The target is a thioredoxin domain-containing protein from Bacteroidota, or a domain of it: MRKIAQLTFLLVCITILSTANSIAQSSLEEALQKAKTENKYVFVNFSGSDWCRSCILLKKTILNTEEFKKFASEKLVILDVDFPRLKKNSLSDEQTAVNEKLAAKYNSNGQFPTILLLDSNAKVMGKTGYKKVSPKDYVSHIQSIIAQ

The starting design is an 88-residue minibinder: GKHLSLAELRKLMQSHTEEADREDEAIEAAGGADAEAQDDRVFLRAFNILEALAEKDIKAGQNEKADHDVFEDVWEEFVKKVFGPDDQ

The binder lays its second and third helices across two stretches of the target. One runs from D50 to K60 and sets R53 among the nonpolar W51, I56 and L57. The other presents L86 amid the basic R85, K87 and K88. Target K132 also borders the site. Every structure and every verdict on binding here comes from computation, and none has been measured. Each mutant is made from and compared with the parent, the best design so far, and all changes are in the binder.

The first mutant is F47->V/P85->V. F47, on helix 2, rests against target W51, R85 and L86, while the backbone of P85, in the tail, hydrogen-bonds to target K60. Computed binding goes down sharply, and no reliable bound arrangement emerges. Valine is probably too small to span both stretches, although either change could be responsible.

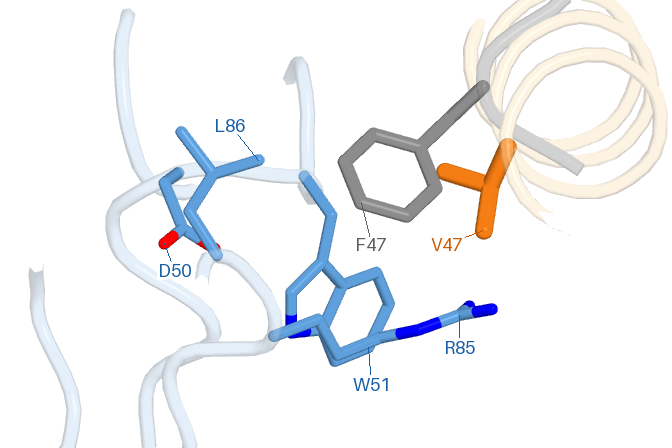
F47->V beside target W51, R85 and L86, with the old side chain gray, the new one orange and target residues blue. Here and below, any dashes link polar atoms that lie close in one sampled model; some don't hold up in repeat predictions, and the text doesn't count them.

E36->F/E51->D alters two acids on helix 2. E36 forms salt bridges with target R53 and K132, and E51 pairs with target R85. Predicted binding is far weaker, and the binder's placement becomes uncertain. Phenylalanine has no charge and aspartate has less reach than glutamate, so ion pairing may suffer at both positions.

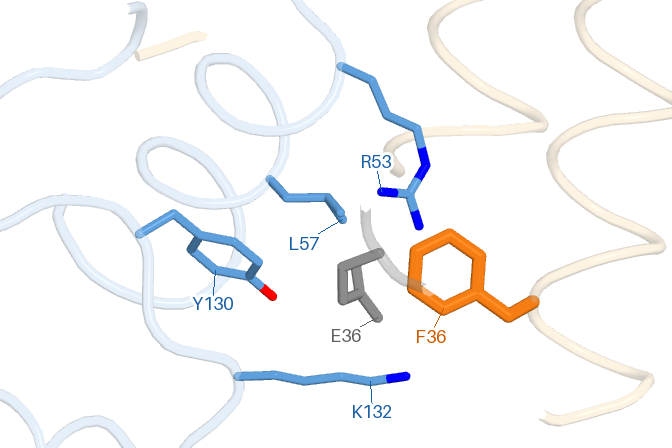
E36->F near target R53, L57, Y130 and K132.

In D40->E/F83->V, the original aspartate pairs with target R53 and hydrogen-bonds to target S54, and the phenylalanine on helix 3 covers target R53, I56, L57 and K60. The combination is predicted to diminish binding. Its contacts cannot be assigned with confidence, but a longer acid may fit poorly and valine would cover less surface.

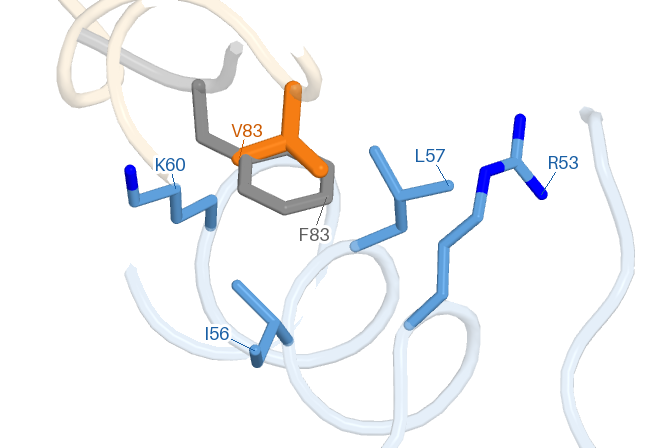
F83->V against target R53, I56, L57 and K60.

L44->I/F83->Y adds a hydroxyl to that same ring and reshapes a leucine that touches target W51. Computed binding goes down, with no well-defined complex. Branching nearer the backbone may disturb the fit against tryptophan, or the hydroxyl may be costly to bury. This mutant cannot separate the two.

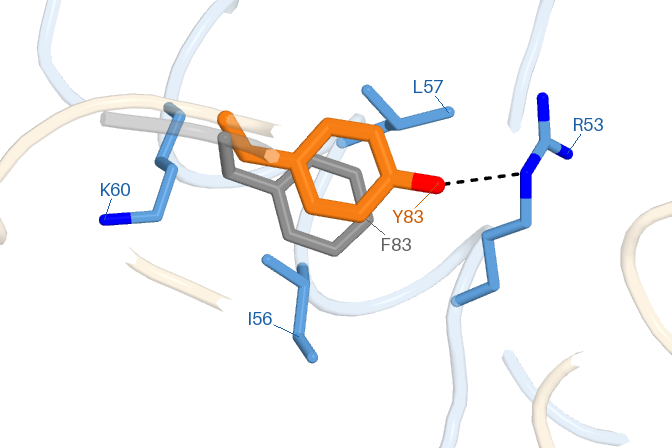
F83->Y against target R53, I56, L57 and K60.

D40->S changes only the helix 2 partner of target R53 and S54. Predicted binding is weaker, and the geometry is unresolved. Serine can still form hydrogen bonds but cannot offset an arginine's charge, which suggests that the salt bridge matters.

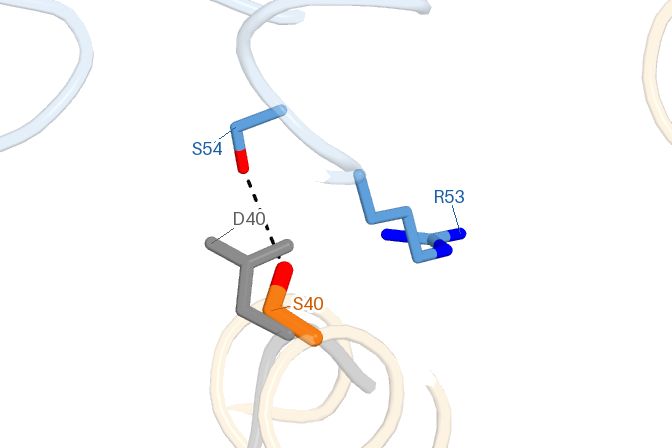
D40->S beside target R53 and S54.

On helix 3, E76->I replaces a glutamate that both lies along target K88 and pairs with its charge. The change is predicted to be very damaging, leaving no dependable interface. Isoleucine could meet the lysine's hydrocarbon stem, so the missing charge is the likelier cause.

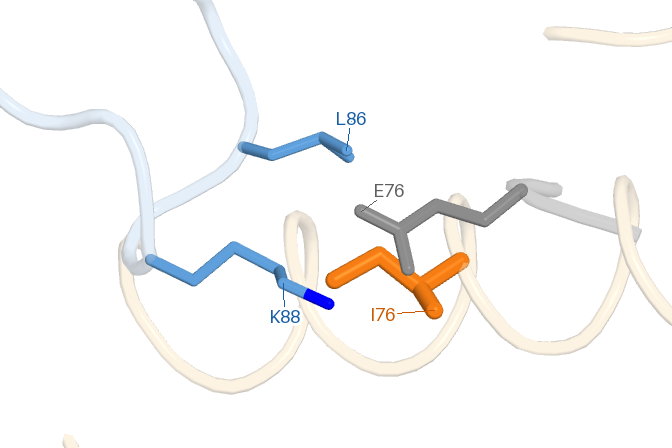
E76->I near target L86 and K88.

F43->L exchanges a helix 2 ring nestled among target W51, C52, R53 and I56 for an aliphatic side chain. Computed binding falls steeply, and the binder has no clear seat. Hydrophobicity alone seems insufficient here, perhaps because leucine lacks the ring's broad, flat face.

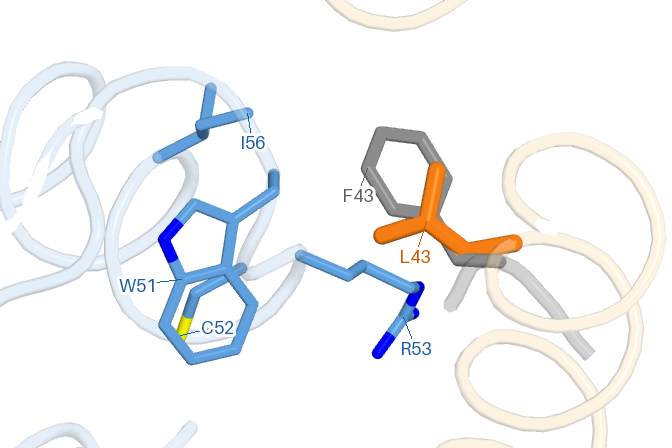
F43->L among target W51, C52, R53 and I56.

With E36->L, the glutamate linking target R53 and K132 is changed on its own. This is predicted to diminish binding greatly. No trustworthy contacts remain to inspect, but leucine would leave these neighboring positive charges without their shared partner.

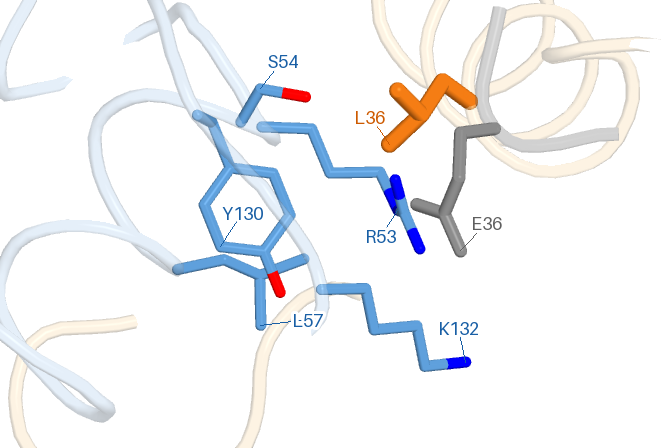
E36->L near target R53, L57 and K132.

N48->G removes the helix 2 side chain that hydrogen-bonds to target R85. Predicted binding is weaker, and the docking is uncertain. Besides giving up that bond, glycine may loosen the helix that positions the adjacent binder residue F47.

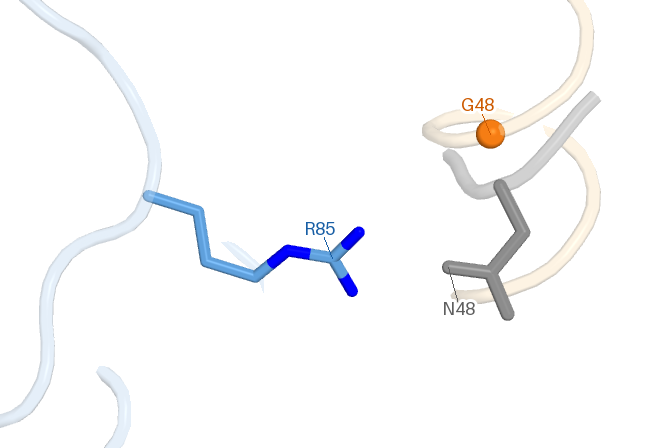
N48->G beside target R85.

H68->D/E72->F lies on helix 3, where H68 leans on target K87, and E72 touches target L86 and K88 while hydrogen-bonding to the K87 backbone. The pair is predicted to be severely damaging and yields no convincing complex. Aspartate may lose the histidine's packing despite its complementary charge, or phenylalanine may crowd the target backbone.

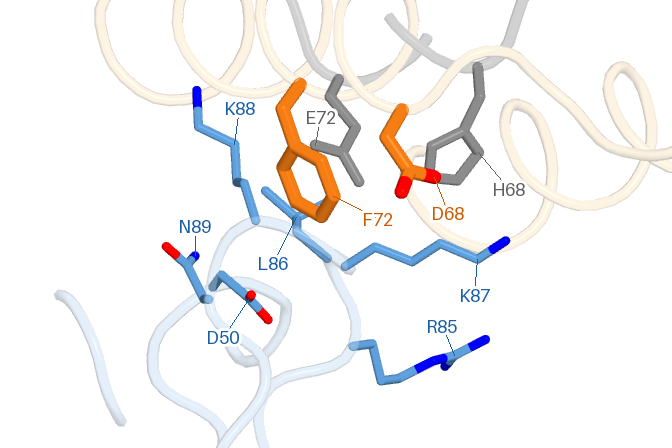
H68->D/E72->F along target R85, L86, K87 and K88.

E36->M offers target R53 and K132 a flexible, unbranched side chain in place of their acidic partner. Computed binding goes far down, with the binder's position in doubt. Aromatic, branched and flexible nonpolar residues have all fared poorly at 36, which points to a need for the carboxylate.

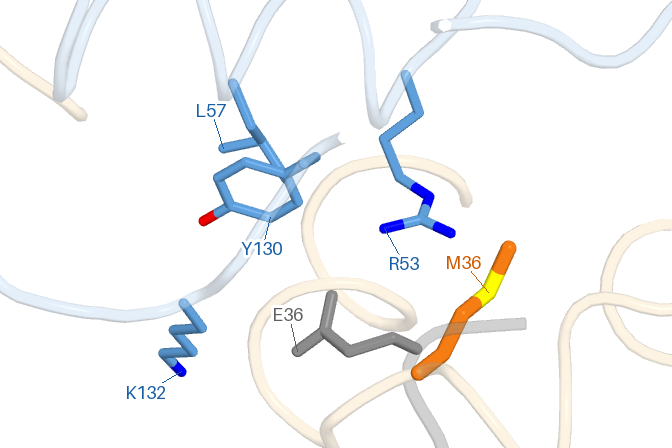
E36->M near target R53, L57, Y130 and K132.

D86->K reverses the charge of a tail residue that forms a salt bridge with target K60. It is predicted to be tolerated, with binding about unchanged, and is not carried forward. The new lysine makes no lasting target contact, while the backbone of binder F83 gains a hydrogen bond to target K60. The original bridge appears dispensable, perhaps because it is exposed and easily replaced.

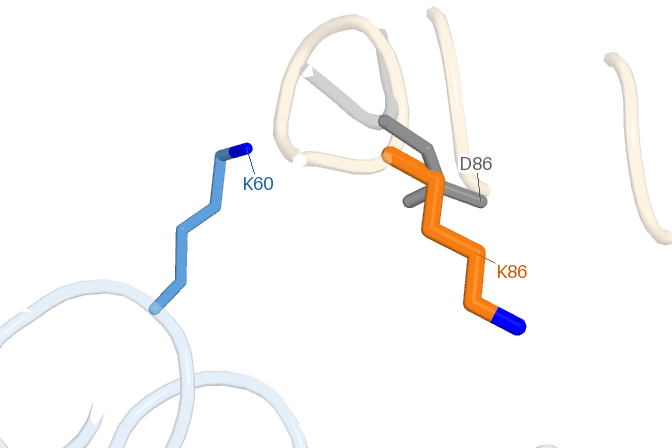
D86->K near target K60.

D40->Q puts a longer, neutral amide where aspartate meets target R53 and S54. Predicted binding is much weaker, and the interface is ill-defined. The mutants carrying serine or glutamate lose less, so giving up charge and compactness together may cost more than giving up either.

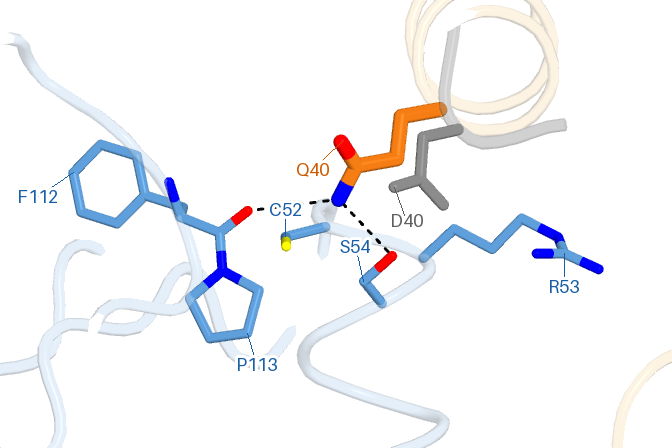
D40->Q beside target C52, R53 and S54.

F71->L shrinks a helix 3 side chain whose target contact is L86. Computed binding drops heavily, without a credible bound structure. Leucine may fall short of the target, or the ring may also brace the binder's own helices.

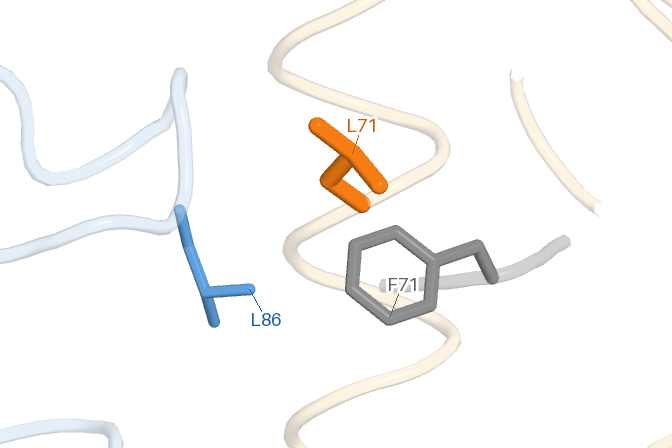
F71->L facing target L86.

D40->Q/E72->Y combines the amide opposite target R53 and S54 with a tyrosine replacing the glutamate at target L86, K87 and K88. Together they are predicted to diminish binding strongly, and the new contacts are uncertain. Since D40->Q alone has a large effect, little can be inferred about the tyrosine.

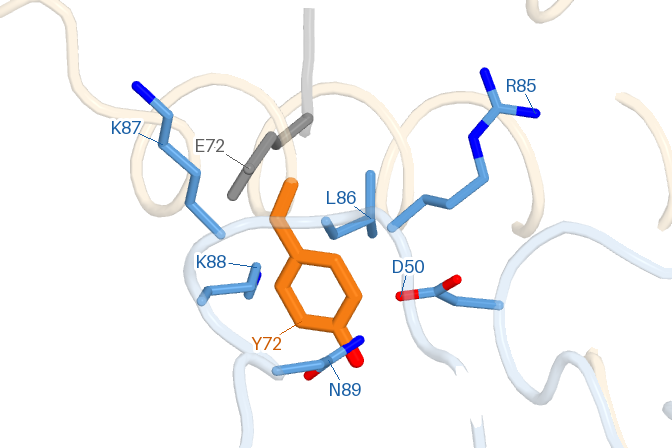
E72->Y along target R85, L86, K87 and K88.

In D24->M/E72->A, the helix 1 aspartate has no persistent contact with the target, whereas E72 touches target L86 and K88 and bonds to the K87 backbone. Computed binding goes up, and this mutant replaces the starting design as the parent. A72 keeps the packing without the hydrogen bond, and M24 stays clear of the interface. Alanine favors helices and may spare the cost of partly burying a charge, but methionine could help within the binder, so neither change earns sole credit.

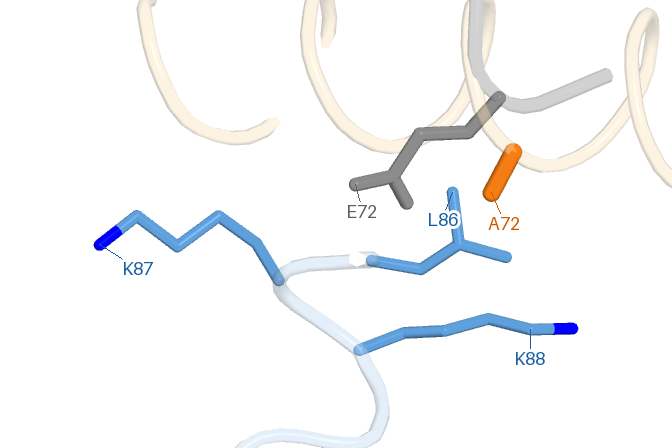
E72->A beside target L86, K87 and K88.

F43->P, made in this new parent, replaces the ring that sits against target W51, R53 and I56. Predicted binding is far weaker, with no settled arrangement of the two proteins. Proline probably both empties the contact and distorts helix 2, since it cannot donate a backbone hydrogen bond.

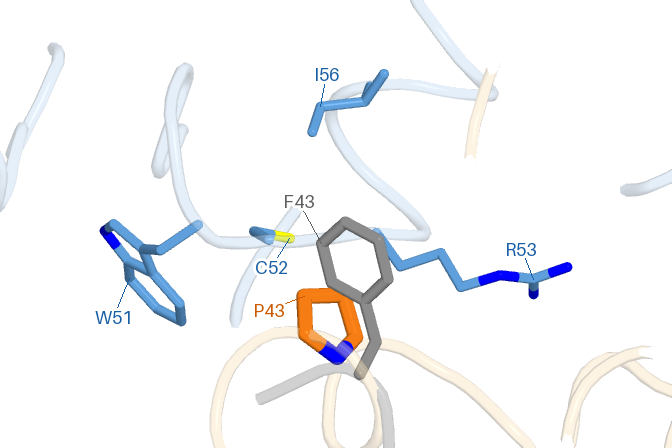
F43->P among target W51, C52, R53 and I56.

D39->L changes a helix 2 aspartate that lies against target R53 and forms a salt bridge with it. The change is predicted to boost binding greatly and is kept. L39 still presses on the arginine without the ion pair, and binder W75 loses its packing against target L86. With binder E36 and D40 already meeting the arginine's charge, covering its nonpolar stem is plausibly worth more than another acid. Leucine may also steady the helix and ease repulsion among the clustered carboxylates.

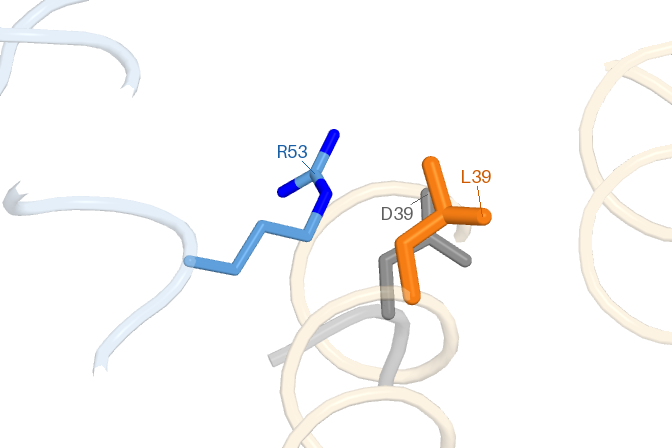
D39->L against target R53.

The best design overall carries D24->M/D39->L/E72->A, with a confidently modelled interface and far stronger predicted binding than the start: GKHLSLAELRKLMQSHTEEADREMEAIEAAGGADAEAQLDRVFLRAFNILEALAEKDIKAGQNEKADHDVFADVWEEFVKKVFGPDDQ

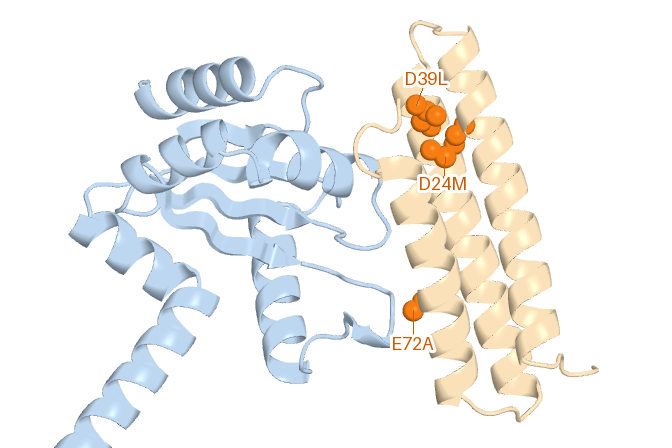
The final complex, with the target pale blue, the binder pale orange and the side chains changed from the start as orange spheres.

For this target, the predictions favor aromatic packing surrounded by well-placed acids. Phenylalanine suits binder position 43 against target W51, R53 and I56, and position 71 against target L86, with even leucine a poor substitute at either. Binder F47, F83 and L44 also seem worth keeping, though the evidence comes from paired changes. The favored polar partners are E36 for target R53 and K132, the short D40 for target R53 and S54, E76 for target K88, and N48, probably with E51, for target R85.

Not every position near this basic surface needs an acid. The predictions prefer leucine at 39 alongside target R53, favor alanine at 72 when accompanied by methionine at 24, and accept either charge at binder position 86. They argue against shrinking the aromatic contacts, neutralizing positions 36, 40 or 76, and placing glycine or proline on the binding face of helix 2.